A nanobody against the alpha subunit of Clostridium RNA polymerase

The nanobody covered a patch of helices and loops on DNA-directed RNA polymerase subunit alpha from Clostridium, where methionine and aromatic side chains lay among polar and charged ones. Every structure here was modelled, and each gain, loss or lack of change in binding was a computed estimate, not a measurement.

The target, possibly a single domain of the subunit: MRKNKRDELRELNLSIRAYNSLRNMGINTLEDLSMYSKKQLYQFKGIGIVSLRKIEKGLDKKNMKMEAV

The starting nanobody: EVQLVESGGGLVQPGGSLTLSCAASGFTFSSYIMAWYRQAPGKKRELVAYILTDGETRYMKSVKGRFTISRDNAKNSVYLQMNSLRAEDTAVYYCAAIYISENLIYWGQGTLVTVSS

Numbering runs sequentially along each chain, without an antibody scheme. The binder's framework supplied much of the starting interface: L47 lay against target D32, M35 and Y36, Y37 and W107 met target G26, and the backbones of R45, L47 and K61 hydrogen-bonded to target N28, D32 and E31. CDR2 and CDR3 supplied the rest. Each candidate was made from and compared with the template, the best design up to that point.

The first candidate combined Y50→D and L52→N in CDR2. Y50 had rested on target M35 and Y36 and hydrogen-bonded to Q40 and the M35 backbone, while L52 had grazed Q40. Predicted binding was far weaker, and both mutations were dropped. No reliable bound pose emerged. Replacing a ring with a short acid on a nonpolar surface was a plausible cause, though neither mutation was tried alone.

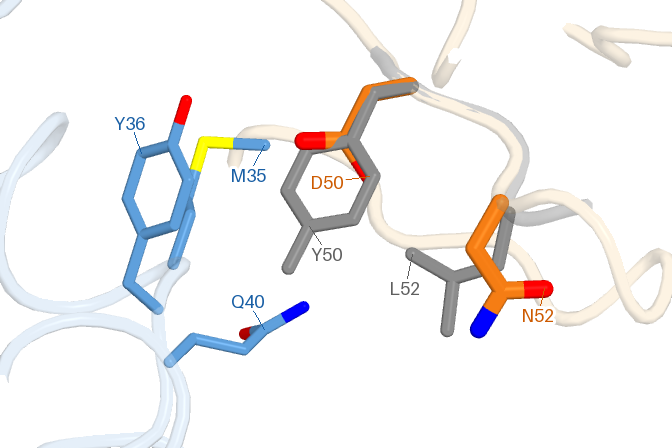
Y50→D and L52→N overlaid on the template's pose, with old side chains gray, new ones orange and target M35, Y36 and Q40 blue. Only one of the repeated predictions is pictured each time, with dashes for its possible hydrogen bonds; the text follows the consensus of the predictions, so the two can differ.

Y99→S shortened a CDR3 residue that had only brushed target M25. The mutation was expected to enhance affinity and entered the template. Serine kept that marginal contact, while binder E102 lost its salt bridge to target K45, and binder N103 lost its packing on M25 and its hydrogen bond to the K45 backbone. These losses did not explain the gain; perhaps the loop accommodated a small residue more easily.

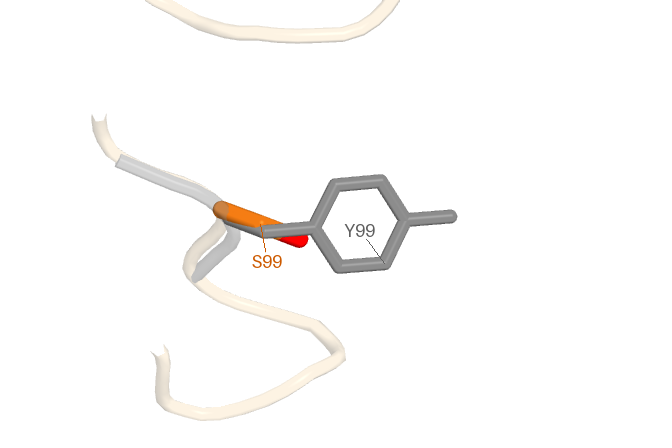
Y99→S, with no target residue near enough to draw.

I100→Y put an aromatic ring in CDR3 where isoleucine had nestled among target Y36, Q40, Q43 and F44. The predicted effect was strongly negative, so I100 stayed. The candidate could not be placed with confidence, possibly because tyrosine was too large for the space.

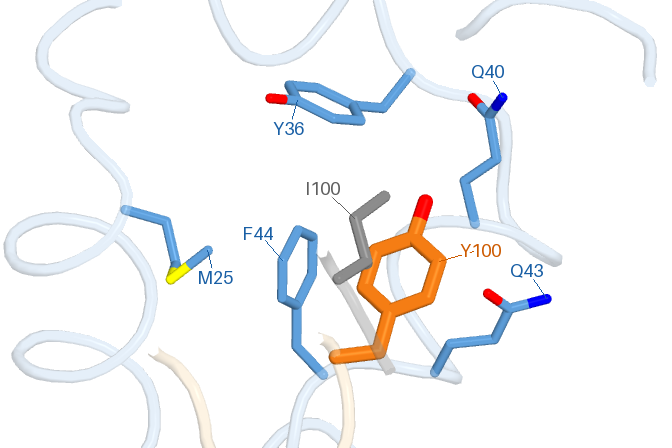
I100→Y among target M25, Y36, Q40, Q43 and F44.

I100→D offered the same cluster a small, charged side chain. This candidate was predicted to bind much more weakly and was discarded. Its pose was uncertain, but burying a carboxylate against aromatic rings would probably be costly. Together, the two substitutions suggested a need for both moderate size and nonpolar character.

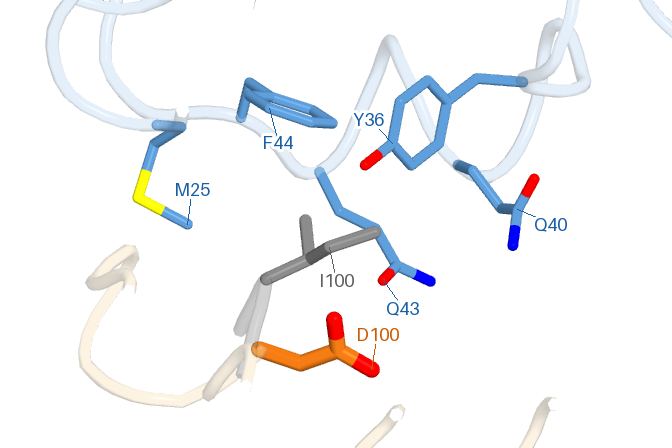
I100→D overlaid on the template's pose, with target M25, Y36, Q40, Q43 and F44.

L104→N made a CDR3 residue polar where leucine had scarcely reached target M25. It was predicted to weaken binding greatly, and the template kept L104. No dependable complex was obtained. With so little direct contact, leucine may have mattered by supporting the loop.

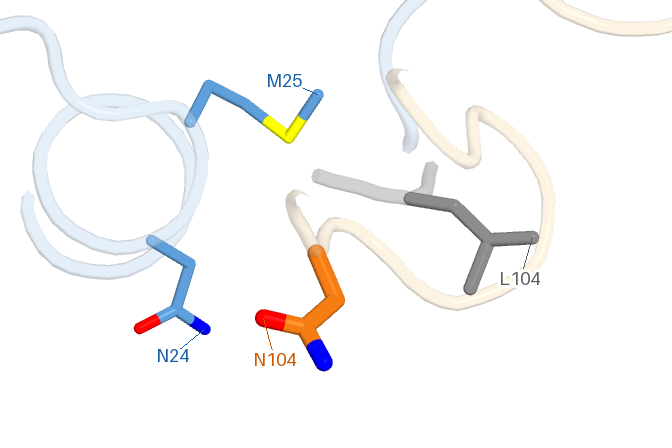
L104→N near target N24 and M25.

N103→Q lengthened a CDR3 amide that had leaned on target K45. Predicted binding was essentially unchanged, and N103 was retained. Glutamine lay against target F44 and K45 and hydrogen-bonded to S21 and the K45 backbone. The cost of ordering and desolvating a longer side chain may have offset the added contacts.

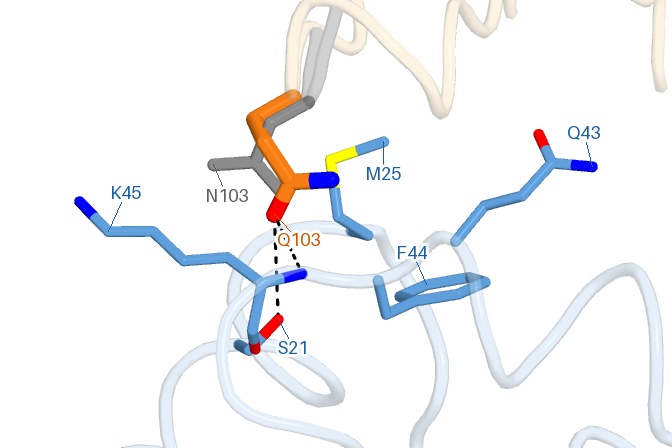
N103→Q with target S21, M25, Q43, F44 and K45.

Y50→F came paired with S99→F. The first removed the hydroxyl from the tyrosine bonded to target Q40 and the M35 backbone; the second enlarged a serine at the fringe of target M25. The pair was expected to reduce affinity sharply and was not kept. F50 still covered M35 and Y36 but made neither hydrogen bond, and F99 had no lasting contact. Binder L47 lost its packing on target D32, as did I100 on target Y36, although binder Y37, R58 and N103 gained hydrogen bonds. The missing hydroxyl, renewed bulk at position 99, or both could have been responsible.

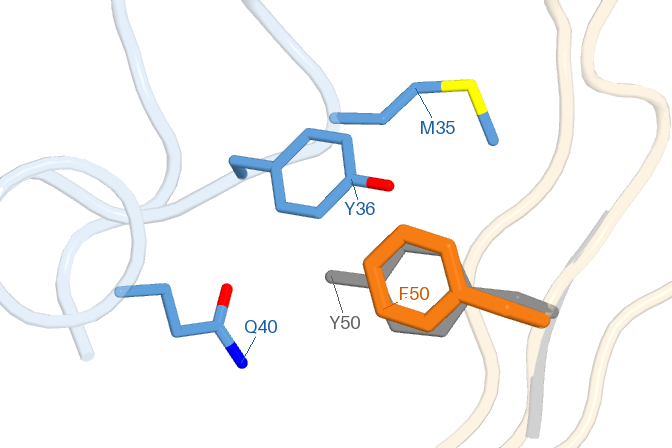
Y50→F beside target M35, Y36 and Q40.

N103→Y and I105→A redistributed bulk in CDR3, where N103 had touched target K45 and I105 had covered target M25. Predicted binding was much weaker, leaving the template as it was. The model gave no trustworthy pose. Tyrosine might have crowded K45, or alanine might have left M25 exposed, but their effects could not be separated.

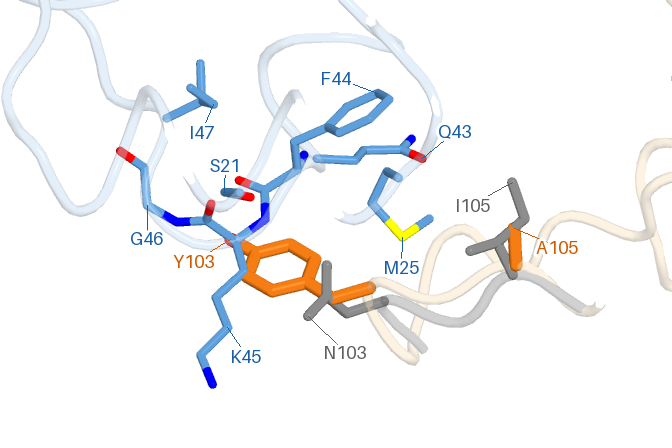
N103→Y and I105→A overlaid on the template's pose, with target residues including S21, M25, F44 and K45.

R58→I replaced the CDR2 arginine that lay along target E67 and formed a salt bridge with it. The predicted effect was large and negative, so arginine remained. The binding geometry was unresolved. Isoleucine has neither the charge nor the reach to pair with that glutamate, which probably accounted for the loss.

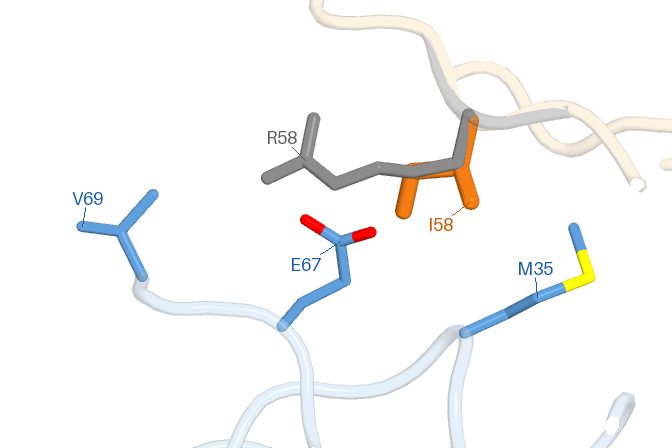
R58→I overlaid on the template's pose, with target M35, E67 and V69.

S101→K added a positive charge at a CDR3 position with no persistent target contact. The candidate was predicted to bind far more weakly and was set aside. There was no reliable pose to explain this, though repulsion from target K45 or a changed loop shape was conceivable.

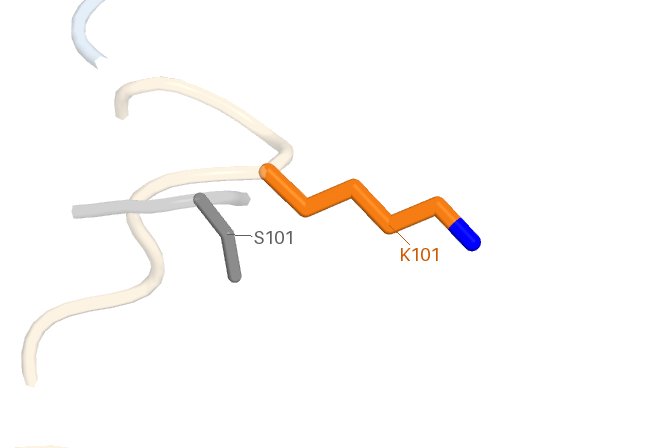
S101→K, with no target residue within drawing range.

Y59→E placed an acid in CDR2 where tyrosine had lightly touched target M35. It was expected to reduce affinity substantially and was not adopted. Its placement on the target was uncertain. The ring may have braced the binder segment carrying R58 and K61.

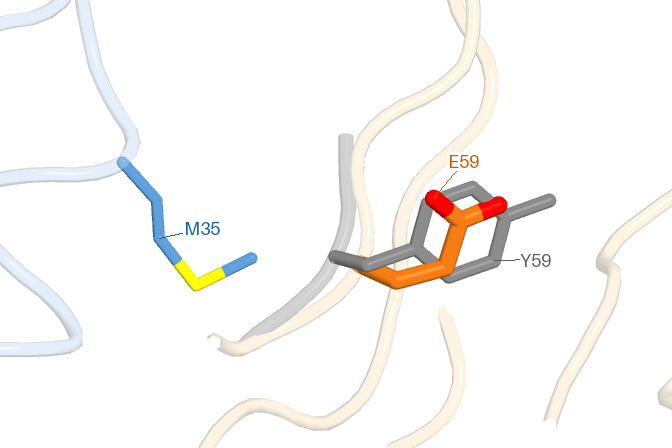
Y59→E overlaid on the template's pose, with target M35.

E56→T removed a CDR2 charge that had just reached target V69. Predicted binding was stronger, and T56 joined S99 in the template. Threonine made no consistent contact, and binder R58 lost a hydrogen bond to the V69 backbone. The contacts did not account for the improvement, but removing an acid may have eased repulsion from target E67.

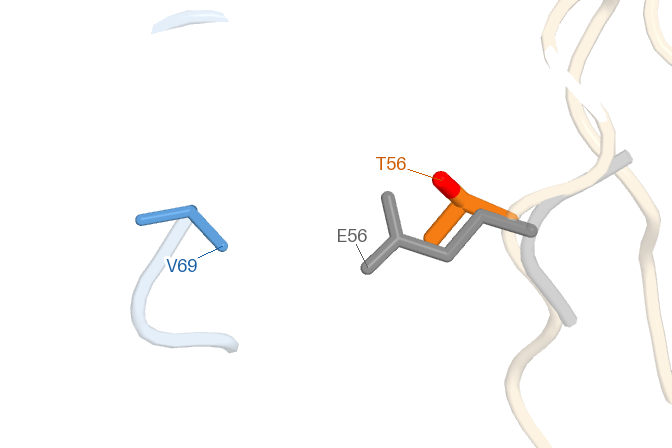
E56→T near target V69.

L52→Y enlarged the CDR2 leucine that had grazed target Q40. The mutation was predicted to weaken binding markedly, and L52 stayed. Tyrosine pressed against Q40 and binder M60 gained contact with target M35, but binder I100 lost its packing on target Y36. The ring may have won local contact at the expense of the neighbouring fit.

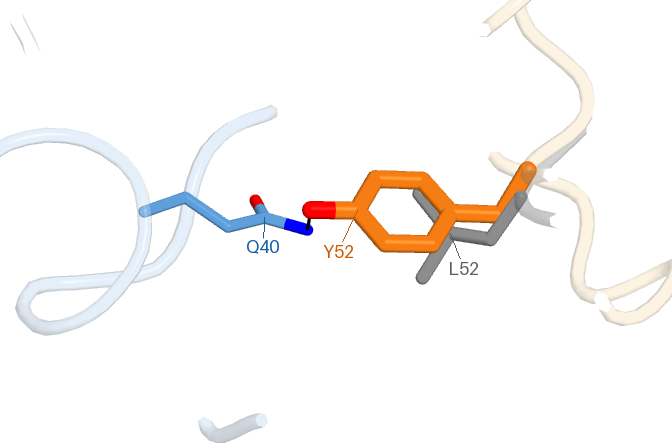
L52→Y beside target Q40.

L104→K introduced a charge in place of the leucine at the edge of target M25. The predicted effect was strongly negative, and the template was unchanged. As with asparagine, no convincing pose was found, which supported a structural role for a hydrophobic residue here.

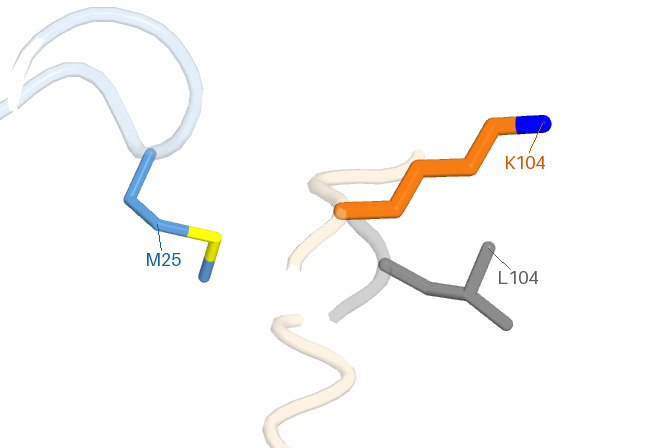
L104→K near target M25.

Y59→L exchanged the ring that skimmed target M35 for an aliphatic side chain. Predicted binding was far weaker, so Y59 was kept. The pose was again unreliable. Since neither glutamate nor leucine could substitute, tyrosine's shape or hydroxyl probably mattered beyond simple hydrophobicity.

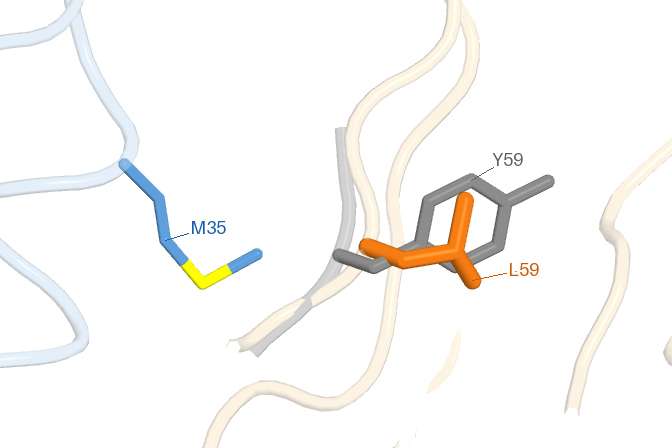
Y59→L overlaid on the template's pose, with target M35.

I33→Q in CDR1 and E102→L in CDR3 changed two residues that had no stable target contact in the template. This candidate was predicted to bind more tightly, and both mutations were carried forward. Q33 hydrogen-bonded to target Y36, while L102 made no lasting contact. The new bond was a plausible contributor, but neither mutation was isolated.

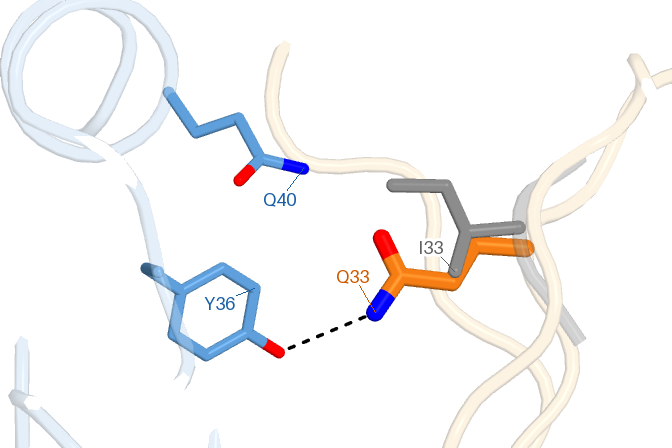
I33→Q with target Y36 and Q40.

That candidate was the best overall, carrying I33→Q, E56→T, Y99→S and E102→L. Its predicted binding was far stronger than that of the starting nanobody, and its interface was modelled with confidence.

The final sequence: EVQLVESGGGLVQPGGSLTLSCAASGFTFSSYQMAWYRQAPGKKRELVAYILTDGTTRYMKSVKGRFTISRDNAKNSVYLQMNSLRAEDTAVYYCAAISISLNLIYWGQGTLVTVSS

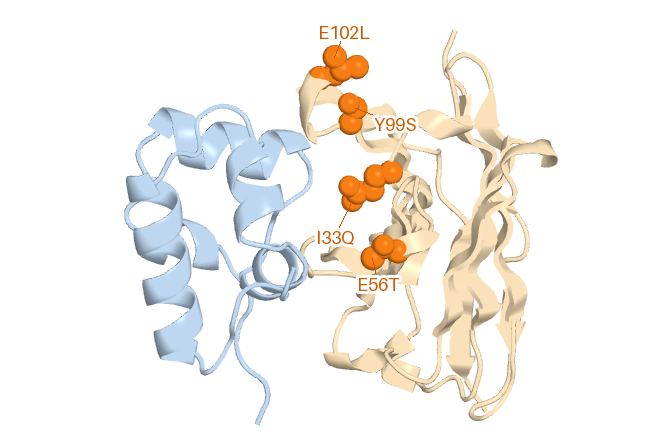
The whole final complex, with the target pale blue, the binder pale orange and side chains that differ from the start as orange spheres.

The predictions favored a binder that covered target M35, Y36 and F44 with L47, a hydrogen-bonding tyrosine at 50 and a medium-sized nonpolar residue, isoleucine, at 100. Around that core, the best design kept a positive R58 against target E67, a hydrophobic I105 on target M25, and the framework contacts to target G26, N28, E31 and D32. Either asparagine or glutamine served at binder position 103, beside target K45.

The predicted gains came from binder positions that had little or no contact: a small residue at 99, a neutral one at 56, and glutamine at 33 together with leucine at 102. Sparse contact did not make a position free to change, however. The predictions favored keeping L52, Y59, S101 and L104, and avoiding a large ring or an acid at 100, extra bulk at 52, polar residues at 104 and loss of the charge at 58.